User: The target is a GGDEF domain-containing protein from unclassified candidate division Zixibacteria.

Target sequence: MDNLVNGRKKCGSFAGLINYELKRAERYRIFLSLVVLNVGPILELGGNGLLSKEPEKEKFLGDLRETLKGTIRDVDLLSGHTGFKIGLLLPETPRQGAEAAARRISELVYGFCSDYFKKPADYLVPVEISSFPDASGARSIASYIEDFETIN

Starting minibinder sequence: MKKIKIKELDITITKIEGGYKAKVDARAREEDEDTGEVRDMFYYKKSVAETPEEAFNFAKDYLTEFFGVDVSEDELEVDGDVLTLKRKFPED

Modelled complex:
């Protein structure tokens, strides 16, 4: 399996990428952030049945992921859609930068859904944020590794 | 059961083609009461209406329903060509 050294946005290796980037951030005392988009609510409420079957959900998530891929830096890492979650790992990014990215991603997701479903989006876009160094006491970046190990 | 504790909210109302857009940004802590796990959350909601008052009311209803938080139109301030409401909640 190729890794981040030779490529970007590899499915099935996101947990390993988190671990690698976190160890690097800890060693060199640099910022790292993780943003996790939970698409479950969108899939439950969106589309008026357009997303009732697994192939339809997979296509929607794939198209959404491609749209997100076009809006991130080359150094940023985007997961597959494991368990209806899409992870974005942001090297050299403090918590405030992750919050800005979460806002930008949320607006993009709303626009994507409105176009995809041909109607205004009116559902939640929940986003989890975790940053290194951790000042919040909430779930650490390391604790998210398991979320991306079991399903890709 | 999940317990959501809002920490910061930001409402902006912006003129758009054909109406007004209300954006709600909310930063919150979410605790899973079964496991005790705490997550930092960002919530986003967009509503569109023909008038700024209607757009604000959609944002107000969302905040009341989802977070149990009340806001008043009187709290909106002019910031350039947008109306904005910002509120931080005490850390407890």
């Amino acid at each position: 399996m190729d890794n981040l050294v030779n490529g970007r946005k590899k499915c099935g290796s996101f947990a390993g990428l988190i671990n690698y980037e976190l160890k690097r951030a800890e060693r060199y005392r640099i910022f790292l952030s993780l943003v996790v988009l939970n698409v479950g609510p969108i899939l439950e409420l969106g589309g008026n049945g357009l997303l009732s079957k697994e192939p339809e959900k997979e296509k929607f998530l794939g198209d959404l992921r491609e749209t997100l891929k076009g809006t991130i830096r080359d150094v940023d890492l985007l997961s597959g859609h494991t368990g209806f979650k899409i992870g974005l790992l942001l090297p050299e990014t403090p918590r405030q930068g992750a919050e800005a990215a979460a806002r930008r991603i949320s607006e993009l997701v709303y626009g994507f859904c409105s176009d995809y479903f041909k109607k205004p989006a009116d559902y939640l876009v929940p986003v989890e944020i975790s940053s290194f160094p951790d000042a919040s006491g909430a779930r650490s970046i390391a604790s998210y590794i398991e979320d991306f190990e079991t399903i890709n | 059961m999940k317990k959501i504790k809002i920490k910061e909210l930001d409402i902006t109302i912006t003129k758009i083609e054909g109406g007004y857009k209300a954006k709600v940004d909310a930063r919150a802590r979410e605790e899973d009461e079964d496991t005790g796990e705490v997550r930092d959350m960002f919530y986003y909601k967009k509503s569109v209406a023909e008038t700024p008052e209607e757009a604000f009311n959609f944002a107000k209803d969302y905040l009341t329903e989802f977070f149990g938080v009340d806001v008043s139109e009187d709290e909106l301030e002019v910031d350039g060509d947008v109306l904005t409401l910002k509120r931080k909640f005490p850390e407890d």

Advisor: All structures and binding effects here are computed, and only experiments could confirm them.

User: What does Lys46→His do to the binder?

Advisor: Lys46, on the binder's third strand, rests against target Tyr110. The change is expected to enhance affinity, so this mutant becomes the parent, the design that further changes build on. Histidine keeps the Tyr110 contact, touches target Ser106, and hydrogen bonds to target Glu107, while its backbone pairs with that of target Tyr123. A compact polar ring probably suits this helix surface better than a flexible lysine.

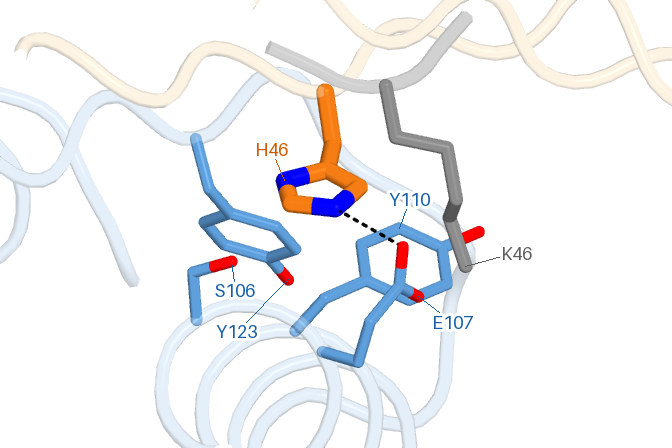
Lys46→His beside target Ser106, Glu107, Tyr110 and Tyr123, with the old side chain gray, the new one orange and target residues blue. The close-ups each come from a single predicted structure, whose polar contacts are dashed; the description keeps to bonds found in a majority of the models.

User: How about Met41→Trp?

Advisor: Met41, on the same strand, lies against target Glu128. This mutant is expected to reduce affinity, and the parent stays. Tryptophan spreads over target Pro126, Val127 and Glu128, but binder Asp40 loses its backbone hydrogen bond to target Ile129 and its packing against target Arg95. Fitting the bulky ring may disturb the neighboring strand pairing in this setting.

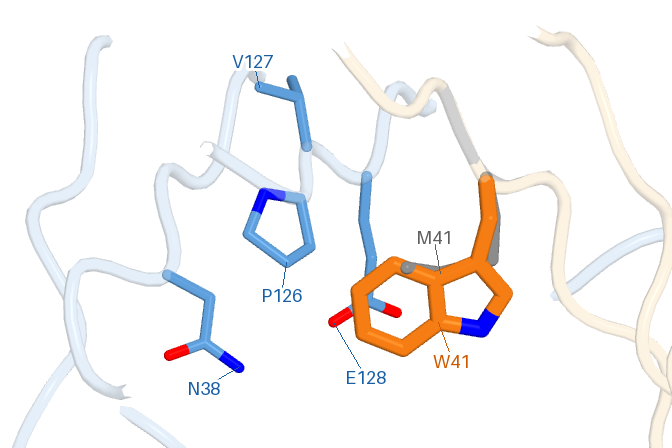
Met41→Trp with target Asn38, Pro126, Val127 and Glu128.

User: What happens with Phe42→Leu/Lys45→Glu?

Advisor: Both sit on the third strand. Phe42 touches target Glu99 and Ile129, while Lys45 touches target Leu124 and forms a salt bridge with target Asp122. The pair is expected to reduce affinity. Leucine keeps the contacts of phenylalanine, but Glu45 puts a negative charge near Asp122. Repulsion is a plausible cause, though the two changes cannot be separated.

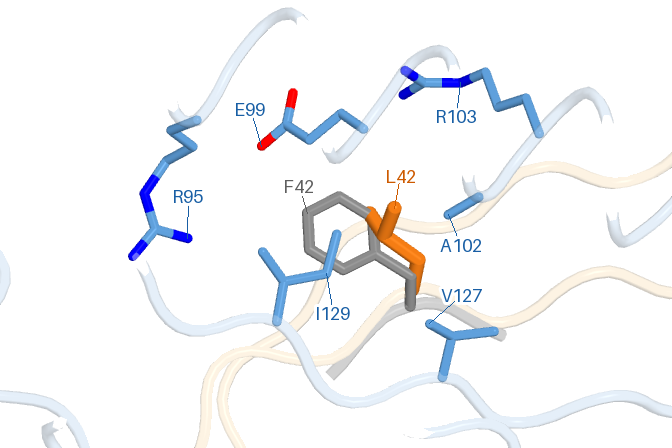
Phe42→Leu among target Glu99, Ala102, Arg103, Val127 and Ile129.

User: And Glu37→Ala?

Advisor: Glu37, early in the third strand, makes a salt bridge with target Arg139. Predicted affinity is about the same, so the parent is retained. Alanine has no lasting target contact, which suggests that the bridge adds little, perhaps because water competes for both charges.

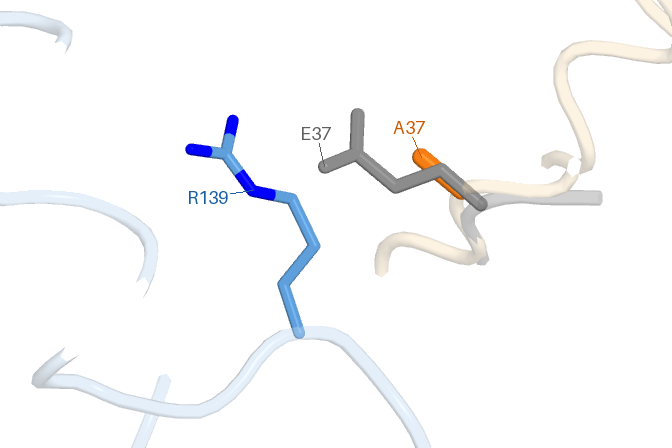
Glu37→Ala next to target Arg139.

User: What about Ser47→Thr?

Advisor: Ser47, further along that strand, hydrogen bonds to target Asp122. Threonine is expected to enhance affinity and joins His46 in the parent. It packs against Asp122 in place of the hydrogen bond. Binder Ile16 and Met41 gain contacts with target Pro120 and Pro126, respectively, although His46 lets go of target Ser106 and Glu107. Threonine's branched side chain favors strands and may steady this one.

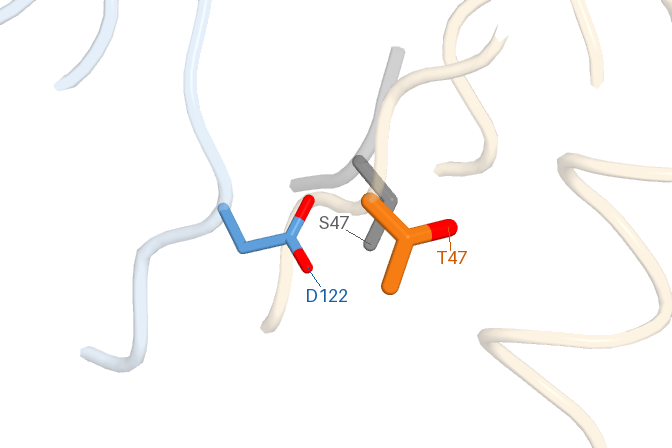
Ser47→Thr next to target Asp122.

User: How does Phe42→Tyr/Tyr44→Glu fare?

Advisor: Phe42 touches target Glu99 and Ile129, and its strand neighbor Tyr44 covers target Ala102, Arg103, Ser106 and Val127. This mutant is expected to reduce affinity greatly. Tyr42 takes over the patch that Tyr44 covered, while Glu44 sits against target Ser106 and the like-charged Glu107. Either that repulsion or the burial of the new hydroxyl could be costly, and neither change is isolated.

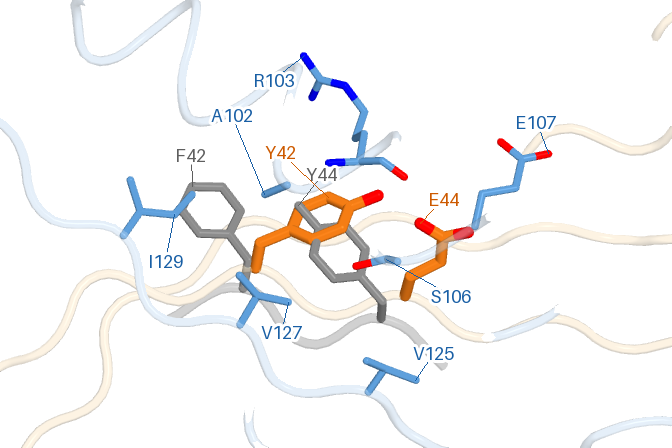
Phe42→Tyr/Tyr44→Glu with target Ala102, Arg103, Ser106, Glu107 and Val127.

User: What does Met41→Gln do?

Advisor: In this parent, Met41 lies across target Pro126 and Glu128. Glutamine is expected to reduce affinity. It trades that packing for a hydrogen bond to the backbone of target Val127, and binder Asp40 loses its bond to target Ser136. A polar amide seems a poor substitute for nonpolar surface here.

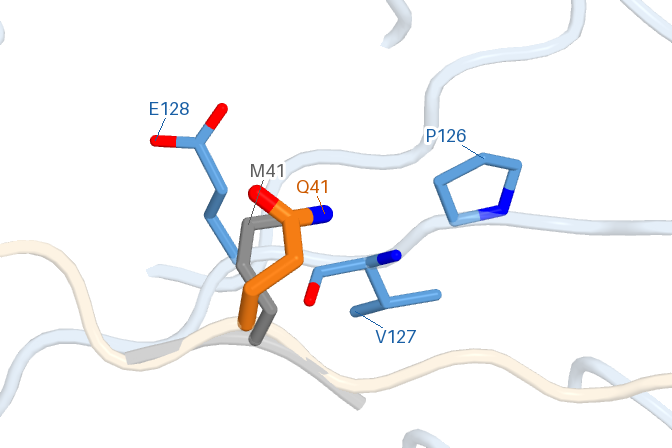
Met41→Gln beside target Pro126, Val127 and Glu128.

User: And Tyr44→Ile?

Advisor: Tyr44 contacts target Ala102, Arg103, Ser106 and Val127, and its backbone pairs with target Val125. The change is expected to reduce affinity. Isoleucine preserves the pairing but packs only against Ser106, and binder Tyr43 and Thr47 lose contact with target Leu124 and Asp122, respectively. Its branched shape may sit awkwardly here and displace its neighbors.

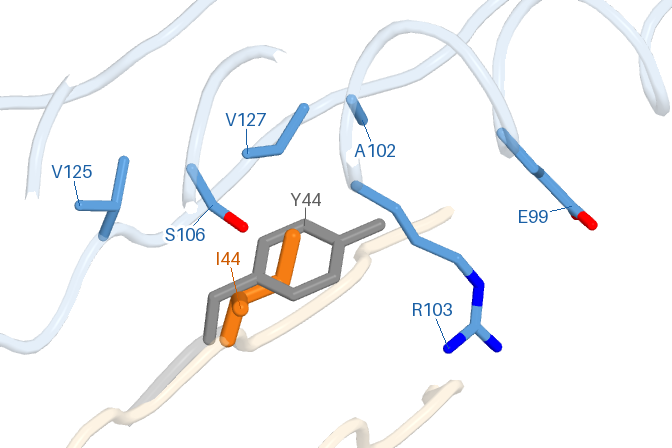
Tyr44→Ile among target Ala102, Arg103, Ser106, Val125 and Val127.

User: What comes of Asp40→Val/Lys45→Val?

Advisor: Asp40 forms a salt bridge with target Arg95 and a hydrogen bond with target Ser136, while Lys45 leans on target Leu124. Together the changes are expected to reduce affinity. Val40 retains only the backbone bond to target Ile129, and Val45 just grazes target Tyr123 and Leu124. Losing aspartate's polar links is a likely cost, but either valine could contribute.

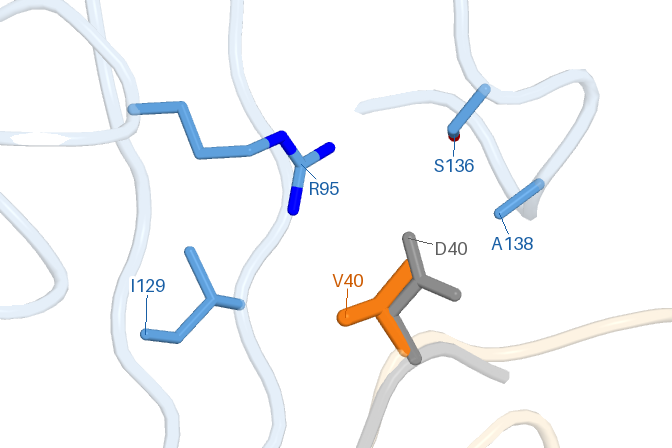
Asp40→Val with target Arg95, Ile129, Ser136 and Ala138.

User: How about Glu17→Gln/Lys45→Asp?

Advisor: Glu17, in a binder loop, only brushes target Pro120, and Lys45 contacts target Leu124. This combination is expected to reduce affinity. Neither new residue holds a target contact. Aspartate is short and poorly suited to strands, so position 45 is a reasonable suspect, though it is not changed alone.

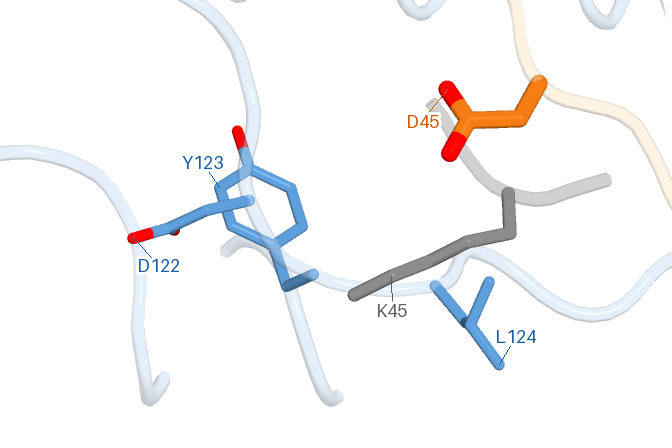
Lys45→Asp near target Asp122, Tyr123 and Leu124.

User: What about His46→Met?

Advisor: His46 rests on target Tyr110 and shares a backbone hydrogen bond with target Tyr123. Methionine is expected to reduce affinity. It still touches Tyr110, and its backbone now bonds to that residue, but the Tyr123 pairing disappears. Binder Lys21 also loses its salt bridge to target Glu107. Like the original lysine, a flexible chain may position this stretch less well than the ring.

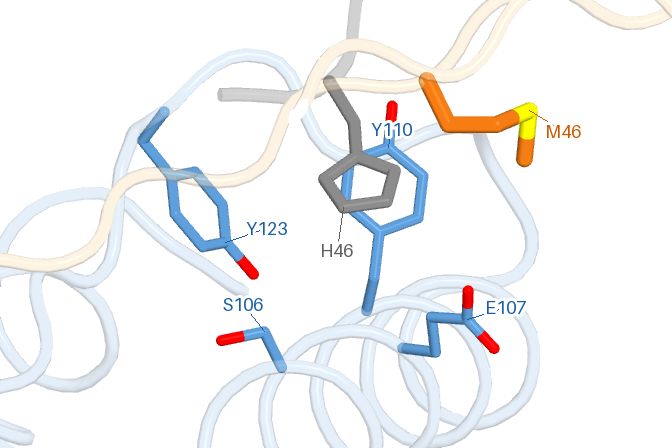
His46→Met beside target Ser106, Glu107, Tyr110 and Tyr123.

User: What happens with Glu17→Phe/Tyr44→Ala?

Advisor: Glu17 skims target Pro120, whereas Tyr44 packs against target Ala102, Arg103, Ser106 and Val127. Affinity is expected to stay about level, and the parent stands. Phe17 finds no stable partner, and Ala44 keeps only the backbone bond to target Val125. Binder Phe42 moves onto Ala102, Arg103 and Val127, possibly making up for the missing ring, although an effect of Phe17 cannot be excluded.

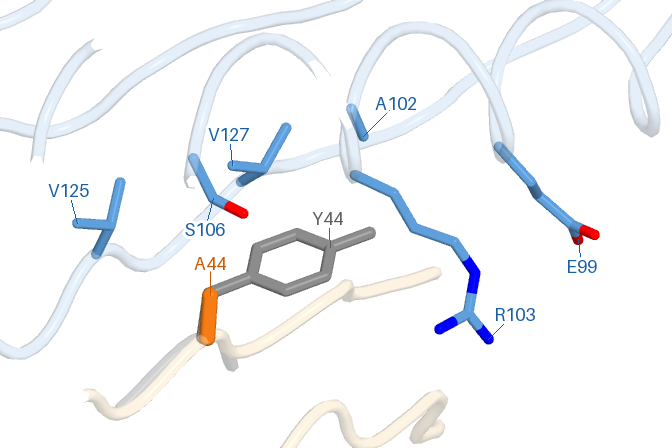
Tyr44→Ala among target Ala102, Arg103, Ser106, Val125 and Val127.

User: And Ile16→Lys/Glu37→Asn?

Advisor: Ile16, on the first strand, touches target Pro120, and Glu37 pairs with target Arg139. The mutant is expected to reduce affinity. Both contacts vanish with nothing in their place. Since alanine is tolerated at position 37 in an earlier parent, Lys16 looks the likelier cause, but asparagine need not behave like alanine.

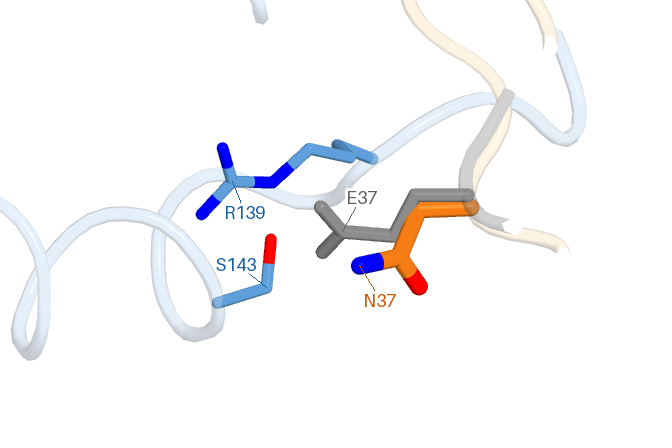
Glu37→Asn near target Arg139 and Ser143.

User: What does Lys23→Glu/Met41→Trp do?

Advisor: Lys23, on the second strand, forms a salt bridge with target Glu107, and Met41 lies over target Pro126 and Glu128. The pair is expected to enhance affinity, and both changes enter the parent. The binder shifts on the target, with Trp41 covering target Asn38, Pro126, Val127 and Glu128. Glu23 sits near the like-charged Glu107, but binder Asp25 and Arg27 gain salt bridges to target Arg103 and Glu99, respectively. Tryptophan alone is unfavorable in the earlier parent lacking Thr47, so the shifted arrangement may be what accommodates it. Neither change can take the credit alone.

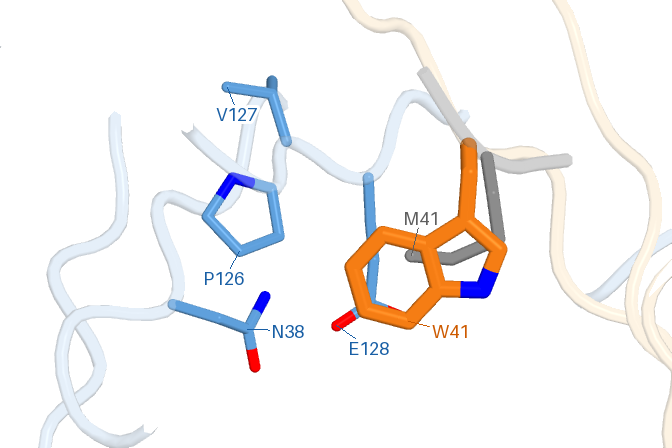
Met41→Trp alongside target Asn38, Pro126, Val127 and Glu128.

User: How does Glu37→Tyr fare?

Advisor: Glu37 bridges to target Arg139 but now also lies near the negative target Glu146. Little difference in affinity is expected, so the parent remains. Tyrosine touches target Arg139, Ser143 and Glu146 and hydrogen bonds to the last. These added contacts bring no clear benefit, consistent with a tolerant position.

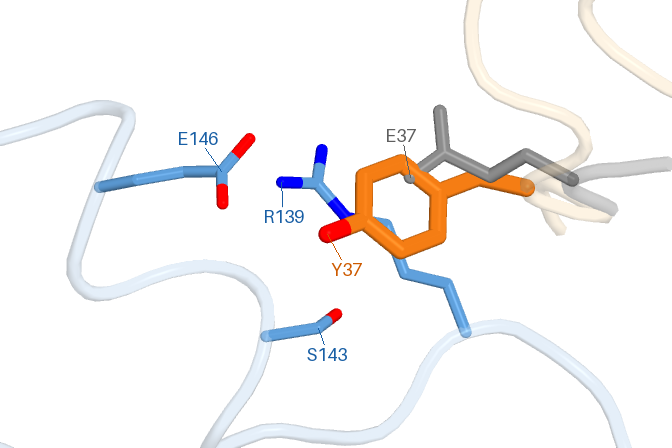
Glu37→Tyr with target Arg139, Ser143 and Glu146.

User: And Tyr44→His?

Advisor: Tyr44 now touches target Arg103, Ser106 and Glu107, with a hydrogen bond to Glu107. Predicted affinity is essentially unchanged, and tyrosine stays. Histidine reproduces those contacts, so a smaller polar ring apparently does the same job.

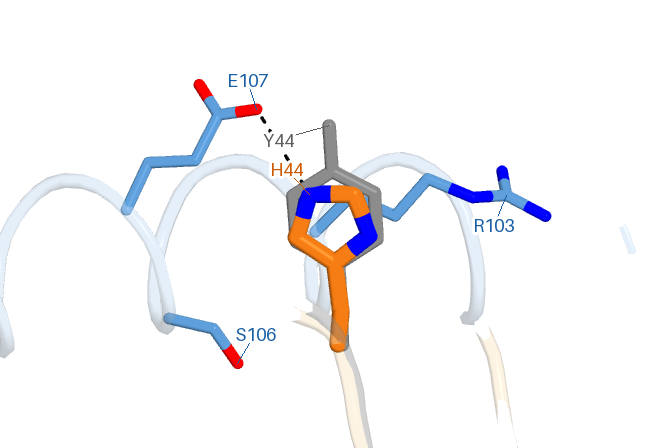
Tyr44→His beside target Arg103, Ser106 and Glu107.

User: Which design comes out best overall?

Advisor: The one carrying Lys23→Glu/Met41→Trp/Lys46→His/Ser47→Thr. Together these changes are expected to enhance affinity greatly over the start, and the interface is predicted with confidence.

Final sequence: MKKIKIKELDITITKIEGGYKAEVDARAREEDEDTGEVRDWFYYKHTVAETPEEAFNFAKDYLTEFFGVDVSEDELEVDGDVLTLKRKFPED

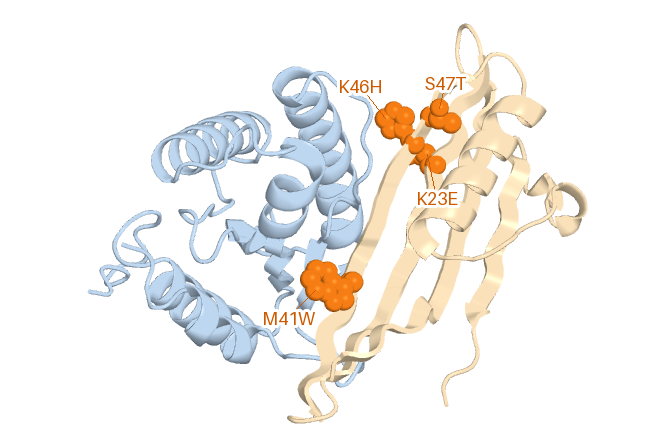
The final complex, with the target pale blue, the binder pale orange and side chains that differ from the start as orange spheres.

User: What does this target want from a binder?

Advisor: The predictions favor an interface carried by the binder's third strand, with backbone hydrogen bonds from Val38, Asp40 and Phe42 to target Arg139, Ile129 and Val127, respectively. Alongside it, binder Lys21, Asp25 and Arg27 complement Glu107, Arg103 and Glu99 on the target helix, and binder Tyr43, Tyr62, Phe66 and Phe67 gather around target Leu124.

On that strand, they favor aspartate at 40 to meet target Arg95 and Ser136, phenylalanine at 42 against the helix, histidine at 46 and threonine at 47. Position 41 suits a largely nonpolar side chain, with tryptophan favored only in the shifted design that also carries Glu23 and Thr47. Position 37 is permissive, and 44 accepts tyrosine or histidine, or even alanine in one paired change.

The predictions argue against glutamine at 41, isoleucine at 44, methionine at 46 and changes that disturb the backbone pairing. Less certainly, because the evidence comes from paired changes, they also disfavor acidic residues at 44 or 45 and the loss of binder Ile16, Asp40, Phe42 or Lys45.